The target is an HTH hxlR-type domain-containing protein from Enterobacterales.

Target sequence: MRKSEESENPNYSISNDESSPQKLLFERLSNKWFLMLLSALHAEPKRFNQLLREHARLSQKMLSQTLKNLEEDGLVAREVNGNRMPVQVTYKITPFGINLIDIVSPLFKWSNENVGKVLENRRKYIKKYSSGE

Starting nanobody, numbered sequentially along the chain: QVQLQESGGGLVQAGGSLRLSCAASGFTFSNTPMGWYRQAPGKEREFVAWIYPDGDTLYADSVKGRFTISRDNAKNTVYLQMNSLKPEDTAVYYCARSEPRYGFLFFYWGQGTQVTVSS

A model of the two together, with the target as the first chain:
């Protein structure tokens, strides 16, 4: 059974489908490690233990799950060198992963340039509504 | 100051070749991944090719087999050899580098060089 609401309001179609593919992707994008690890792998191909060492607050379980999610979504590839002992596994970004980084990179820039204004606005809001006057 | 200066663009017939160059300064080139992006009129800028310090490369599907990215660390220069050019390759080509900051990636690129492929 198909809904044809995309031409009128795509957002209603997405919000009315709890298993929507777009919603599932946004849930992954909301995980801070998803985009941070993708960015790290764009900067340089890396091994698991290198990523773990470089991200002090990242648990081994979360790293493993996030890398699996990135690989499942085609954003990262595993490269296995079986000619070495022990077997060496390197993770690297794919062209599809680069497309995603390119889309989100302006948001990172905006955030970096505007975080000072956001914090000042938060300070003004708290002062306005928490002081007894 | 980070500077990226593209050159080598121009007008070429379909099926022809061009070689773009990007002279880089203001950072440690030999340890920095570099790449090329392009923007056709009325379209979003898109990834073309990327090269890591160890020589490993990545290509967009649309250019794979026709374009070759390379680097010369002694000259702080990145090249894009473009063969079998098509009219859809017409775009401004931008040299790019990235810099990780705060766990995210920030991009820098030059002013671009125009490539026009006529049929």
């Amino acid at each position: 059974m198909r809904k044809s609401e995309e031409s009128e309001n795509p957002n209603y179609s997405i919000s009315n489908d709890e298993s929507s593919p777009q919603k599932l992707l946004f849930e992954r994008l909301s995980n801070k490690w998803f985009l941070m690890l993708l960015s790290a792998l764009h900067a340089e191909p890396k091994r698991f233990n290198q990523l773990l060492r470089e991200h002090a607050r990242l648990s081994q379980k979360m790293l493993s799950q996030t890398l699996k999610n990135l690989e499942e979504d085609g954003l990262v590839a595993r490269e296995v060198n079986g000619n070495r002992m022990p077997v060496q596994v390197t993770y690297k970004i794919t062209p599809f992963g680069i497309n995603l980084i390119d889309i989100v990179s302006p948001l990172f820039k905006w955030s970096n340039e505007n975080v000072g204004k956001v914090l000042e606005n938060r300070r003004k809001y708290i002062k306005k509504y928490s002081s007894g006057e | 100051q980070v500077q990226l200066q593209e050159s080598g663009g121009g007008l070429v017939q379909a099926g022809g070749s061009l070689r773009l160059s990007c002279a880089a300064s203001g950072f440690t080139f030999s340890n920095t991944p570099m790449g090329w992006y392009r923007q056709a009129p009325g379209k979003e800028r898109e990834f073309v090719a990327w090269i890591y310090p160890d020589g490993d490369t990545l290509y967009a599907d649309s250019v794979k087999g026709r374009f070759t990215i390379s680097r010369d660390n002694a000259k702080n220069t990145v090249y894009l050899q473009m063969n079998s050019l098509k009219p859809e390759d017409t775009a401004v080509y931008y040299c790019a580098r990235s810099e990780p900051r705060y766990g995210f990636l920030f991009f820098y690129w030059g002013q671009g060089t125009q490539v026009t492929v006529s049929s």

All structures and effects on binding described here are computed, and none has been measured in an experiment.

The first mutant is L58W, in CDR2 of the binder, where the leucine rests against target I93. Predicted binding moves sharply downward from that of the starting design. With tryptophan here, the nanobody cannot be placed on the target with any confidence, so there are no new contacts to examine. A likely reason is that the double ring is too large for the space that leucine occupies. The starting design remains the running best.

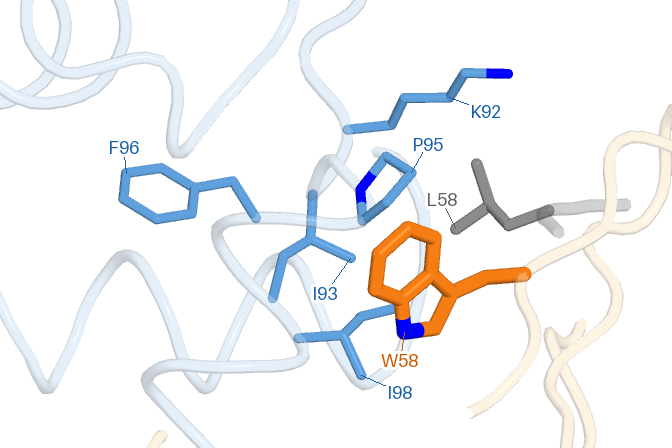
L58W is shown with target K92, I93, P95, F96 and I98, with the old side chain in gray, the new one in orange and the target's residues in blue. Throughout, dashed lines are the polar contacts of just the one model drawn; a bond that most other predictions lack is treated as absent in the text.

T57A changes the neighboring CDR2 residue, a threonine with no lasting contact with the target. When it is introduced into the running best, predicted binding improves, and the substitution is carried forward. The alanine does not engage the target either, but binder L58 now reaches target I98 as well as I93. The benefit may therefore be indirect, with a smaller side chain at 57 letting its neighbor settle more fully against a hydrophobic patch.

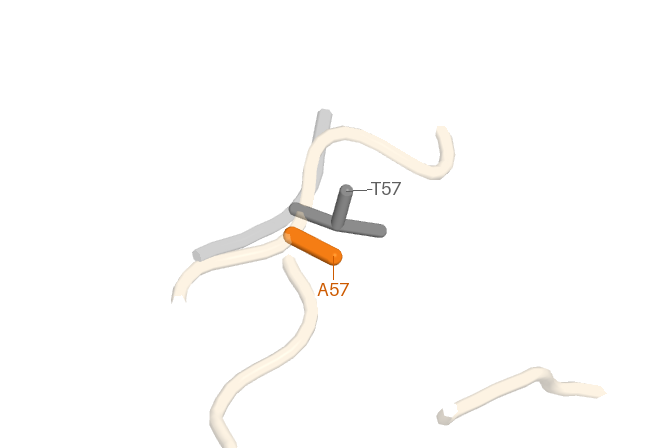
T57A is shown in close-up, with no target residue near enough to be drawn.

Y59W replaces a CDR2 tyrosine that only grazes target P95. This variant is predicted to bind about as well as the running best, and it is not kept. Tryptophan makes the same glancing contact, which suggests that the position lies at the margin of the interface, where a larger ring finds little more to cover.

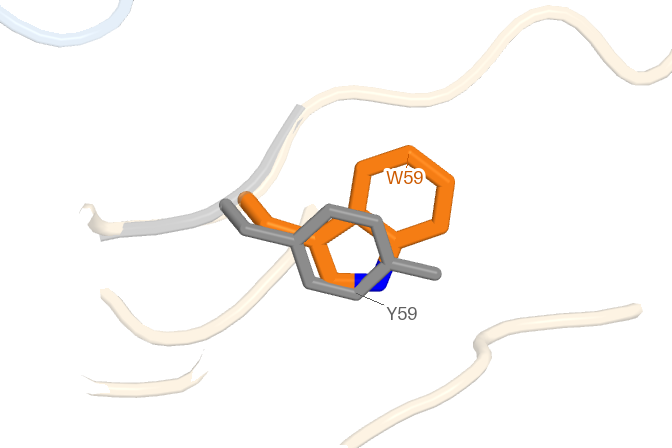
Y59W is shown on the binder, with no target residue within drawing range.

In CDR3, Y102D puts an aspartate in place of a binder tyrosine that brushes target N112. The prediction classes this mutant as affinity-enhancing, and it joins T57A in the running best. The aspartate has no persistent partner on the target, so the contacts do not explain the gain. A small, charged residue may simply suit a position that offers an aromatic ring so little to lie against.

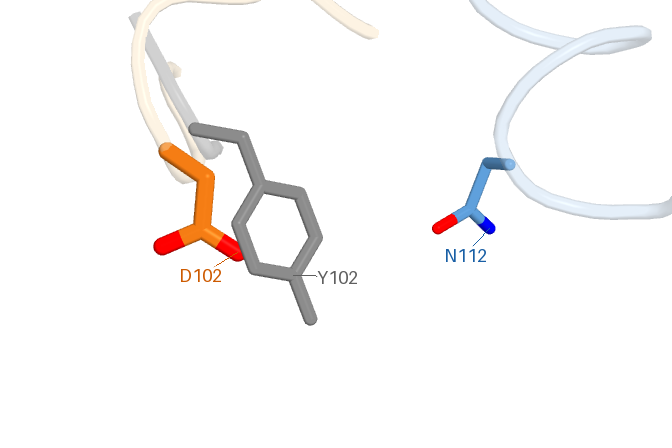
Y102D is shown beside target N112.

F107Y adds a hydroxyl to a CDR3 ring that lies against target H42, I101 and S105. In this mutant, predicted binding is preserved at about the same level, and the running best keeps phenylalanine. The tyrosine forms hydrogen bonds to target H42 and D102 and sits against target I101, D102 and S105, while binder W50 gains contact with target I98. New hydrogen bonds need not bring a net gain: a polar group gives up its bonds to water on entering an interface, and here the exchange may roughly break even.

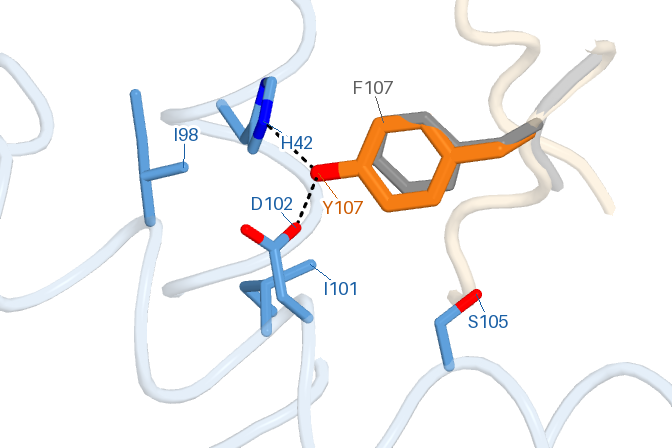
F107Y is shown among target H42, I98, I101, D102 and S105.

P100L replaces a CDR3 proline that touches target A43. The direction of predicted binding is upward, so the running best now carries T57A, Y102D and P100L. Leucine keeps the contact with target A43 and extends to S39 and A40 on the same helix. These small residues probably leave a shallow surface that a longer nonpolar side chain can cover. Removing proline also frees the backbone, an effect this mutant cannot separate from the added packing.

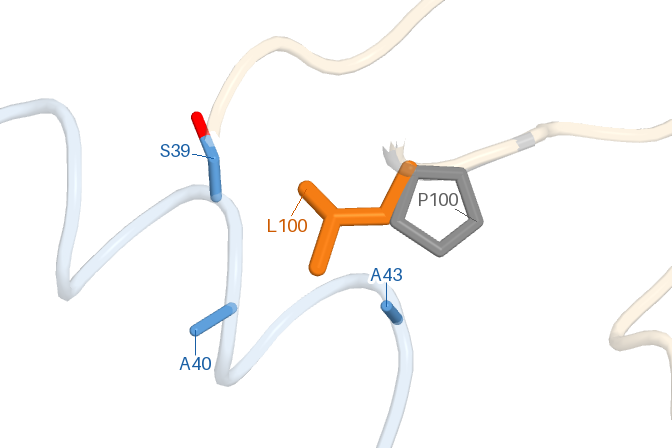
P100L is shown with target S39, A40 and A43.

L105M changes a CDR3 leucine that contacts target H42 and F108 in the running best. With methionine introduced, modelled binding is weakened, and leucine stays. The methionine touches target S39, H42, A43, I101 and F108, and its backbone forms a hydrogen bond to target S105. Wider contact alone thus says little about the outcome. One possibility is that the long, flexible chain costs more to hold in place and fits less comfortably than compact, branched leucine.

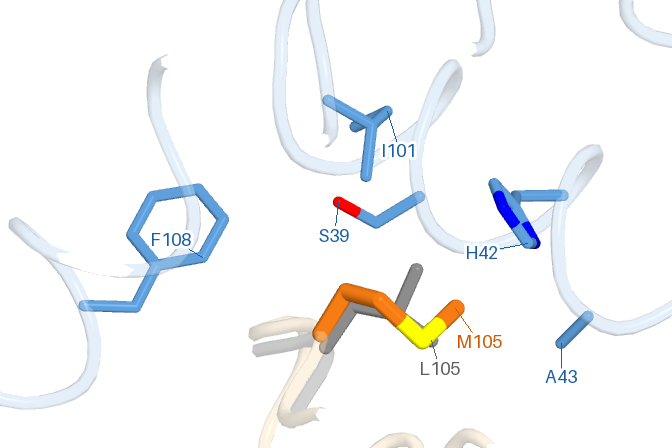
L105M is shown with target S39, H42, A43, I101 and F108.

L105F exchanges the same leucine, with its contacts to target H42 and F108, for an aromatic residue. This variant is predicted to be a much weaker binder than the running best and is set aside. Phenylalanine reaches the same target residues as methionine and makes the same backbone hydrogen bond. Elsewhere, however, binder F107 loses target H42 and binder L58 loses target I98. The rigid ring may be making room for itself at the expense of the surrounding interface.

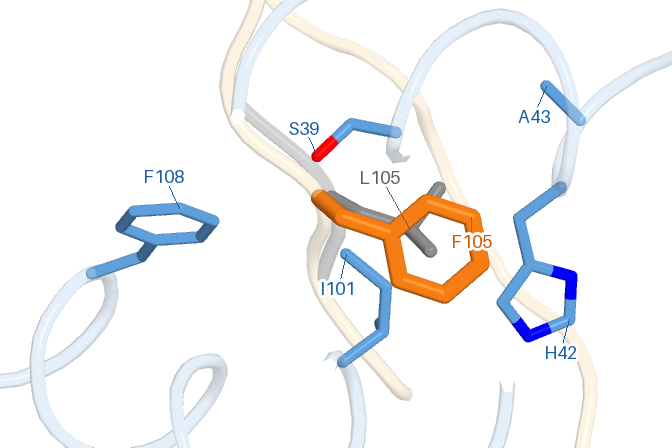
L105F is shown among target S39, H42, A43, I101 and F108.

Y52F removes the hydroxyl from a CDR2 tyrosine that forms a hydrogen bond to the backbone of target H42 and leans on target H42 and P45. The mutant is computed to be affinity-reducing, so tyrosine is retained. The phenylalanine ring lies against target E44 and P45, and binder P33 picks up target A43, but the hydrogen bond is gone. That bond probably helps anchor the ring where the target's helix gives way to a loop.

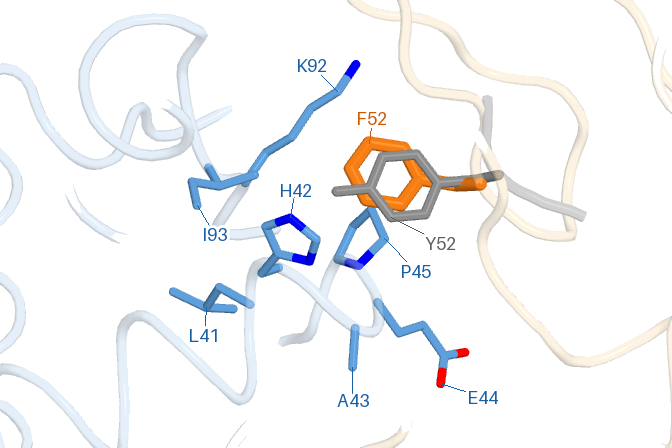
Y52F is shown with the target stretch from L41 to P45, along with K92 and I93.

L105A trims the binder leucine that meets target H42 and F108 to a methyl side chain. Predicted binding is greatly diminished in this mutant, and the running best is unchanged. Alanine touches target S39 and uses its backbone for hydrogen bonds to target S39 and S105, but it reaches neither of leucine's partners. Binder S98 gains a hydrogen bond to target H42 and binder F104 gains target L35 and M36, while binder Y52 loses its bond to the H42 backbone. The interface seems to rearrange around an underfilled space. Together with methionine and phenylalanine, this points to a site that is particular about both size and shape.

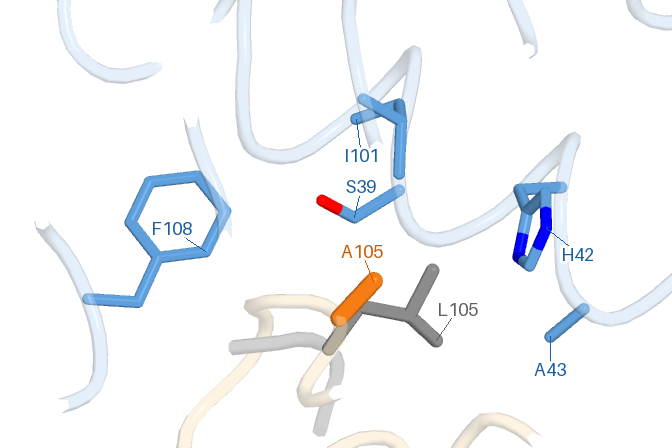
L105A is shown beside target S39, H42, A43, I101 and F108.

F106G removes a CDR3 side chain that lies along target F108, K109 and N112. Predicted binding goes down, and the substitution is dropped. Glycine holds no stable contact with the target, and binder L105 loses target F108, although binder L58 gains target P95. The loss probably reflects the helix surface left uncovered, perhaps compounded by the flexibility that glycine brings to the loop.

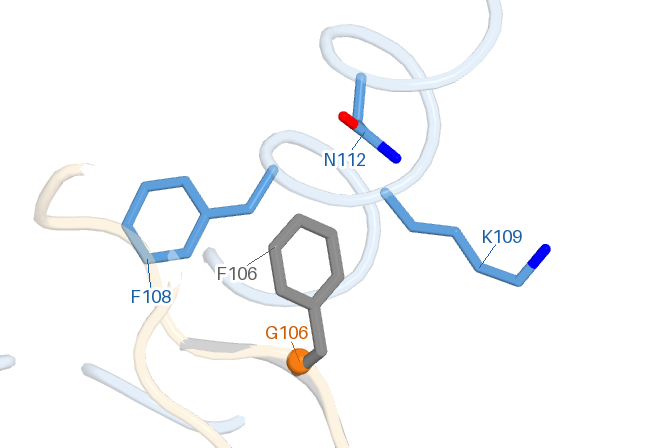
F106G is shown with target F108, K109 and N112.

F104M replaces another CDR3 phenylalanine, which in the running best rests on target F108. When methionine is introduced, predicted binding is left essentially unchanged, and phenylalanine stays. Methionine maintains the contact with target F108, while binder L58 gains target P95 and binder L105 gains target S39 and I101. Nonpolar contact appears to be enough at this position, with no special need for an aromatic ring.

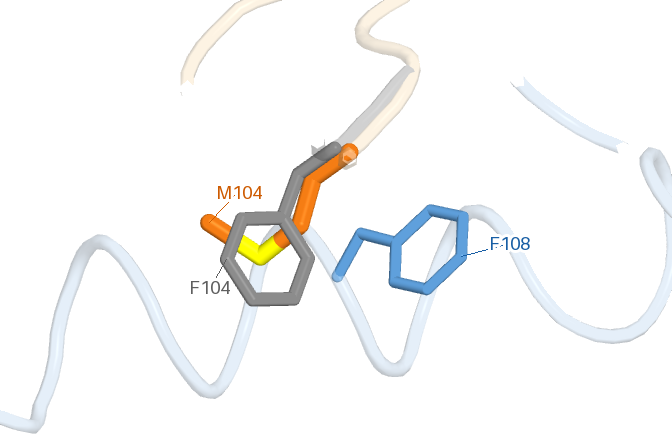
F104M is shown next to target F108.

Y52E puts a glutamate in place of the binder tyrosine that bonds to the backbone of target H42 and covers H42 and P45. The variant is expected to be a far weaker binder than the running best and is not carried forward. No reliable bound arrangement emerges, so any explanation rests on chemistry. Glutamate lacks the ring and, when charged, cannot donate a hydrogen bond as the hydroxyl can. Losing both features may be why it fares worse than phenylalanine, which retains the ring.

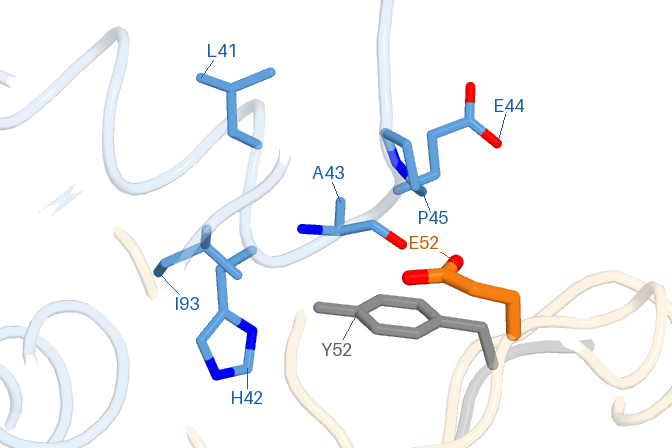
Y52E is shown with target L41, H42, A43, E44, P45 and I93.

W50P changes the CDR2 tryptophan that sits against target H42. The prediction classes the mutant as strongly affinity-reducing, and tryptophan is kept. The modelled complex is too uncertain for its contacts to be read. Proline removes a broad aromatic surface, restricts the backbone and eliminates an amide hydrogen, so the cause could be lost packing, a disturbed nanobody fold or both.

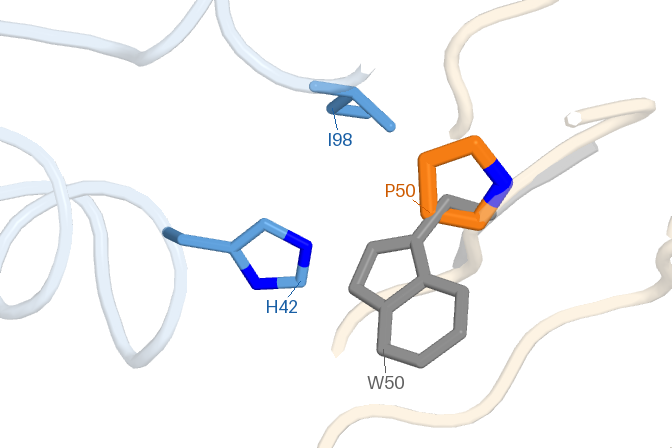
W50P is shown laid onto the earlier design's pose, with target H42 and I98.

L105I swaps the binder leucine touching target H42 and F108 for its isomer. This mutant's predicted binding is about the same, and the running best retains leucine. Isoleucine keeps target H42 and meets S39 and I101 in place of F108. Set beside the losses with alanine, methionine and phenylalanine, the result suggests that a branched aliphatic side chain of this size matters more than the exact residues it touches.

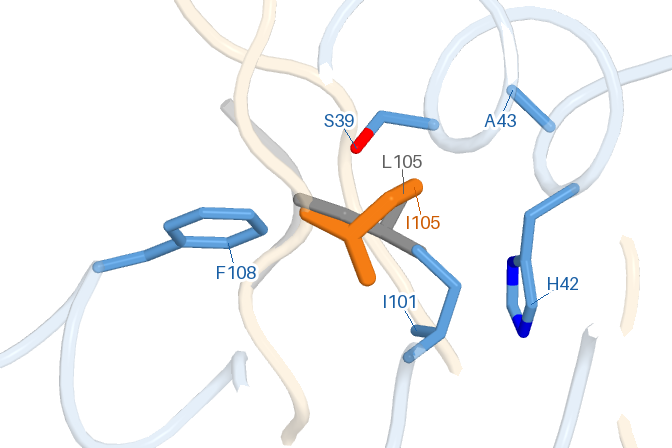
L105I is shown with target S39, H42, A43, I101 and F108.

The best design of the series carries T57A, P100L and Y102D. It is predicted to bind far better than the starting nanobody, with moderate confidence in the modelled interface.

Final sequence: QVQLQESGGGLVQAGGSLRLSCAASGFTFSNTPMGWYRQAPGKEREFVAWIYPDGDALYADSVKGRFTISRDNAKNTVYLQMNSLKPEDTAVYYCARSELRDGFLFFYWGQGTQVTVSS

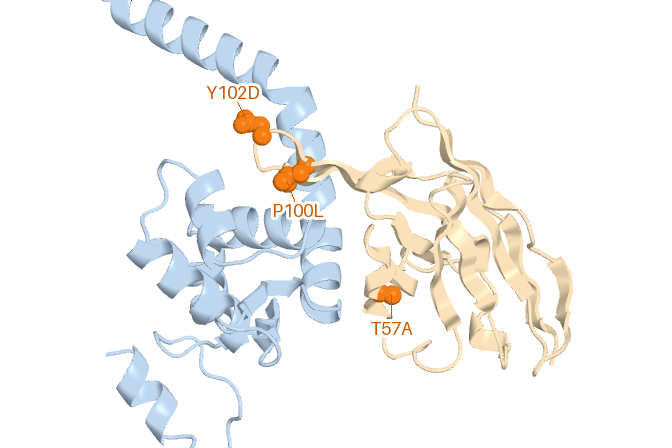
The whole final complex is shown with the target in pale blue, the binder in pale orange and the side chains changed by T57A, P100L and Y102D as orange spheres.

For this target, the predictions favor a binder that surrounds target H42 and covers the nearby helical surface with well-fitted nonpolar side chains. Binder W50, Y52, L105 and F107 all meet that histidine. The favored choices are tryptophan over proline at 50, tyrosine with both ring and hydroxyl at 52, leucine or isoleucine at 105, and phenylalanine or tyrosine at 107. Around this center, binder L58 suits target I93 and I98, binder L100 covers target S39, A40 and A43, and binder F106 lies along target F108, K109 and N112. Binder position 104 accepts phenylalanine or methionine.

The modelled interface also includes a hydrogen bond from binder Y37 to target D102, a salt bridge from binder D56 to target K92, and binder F47 against target P95 and I98, although no mutant tests their worth. Away from direct contact, the predictions favor alanine at binder position 57 and aspartate at 102. They disfavor tryptophan's bulk at 58, proline at 50, loss of the hydroxyl or a negative charge at 52, removal of the side chain at 106, and a much smaller, longer or aromatic residue at 105, even when it touches more of the target.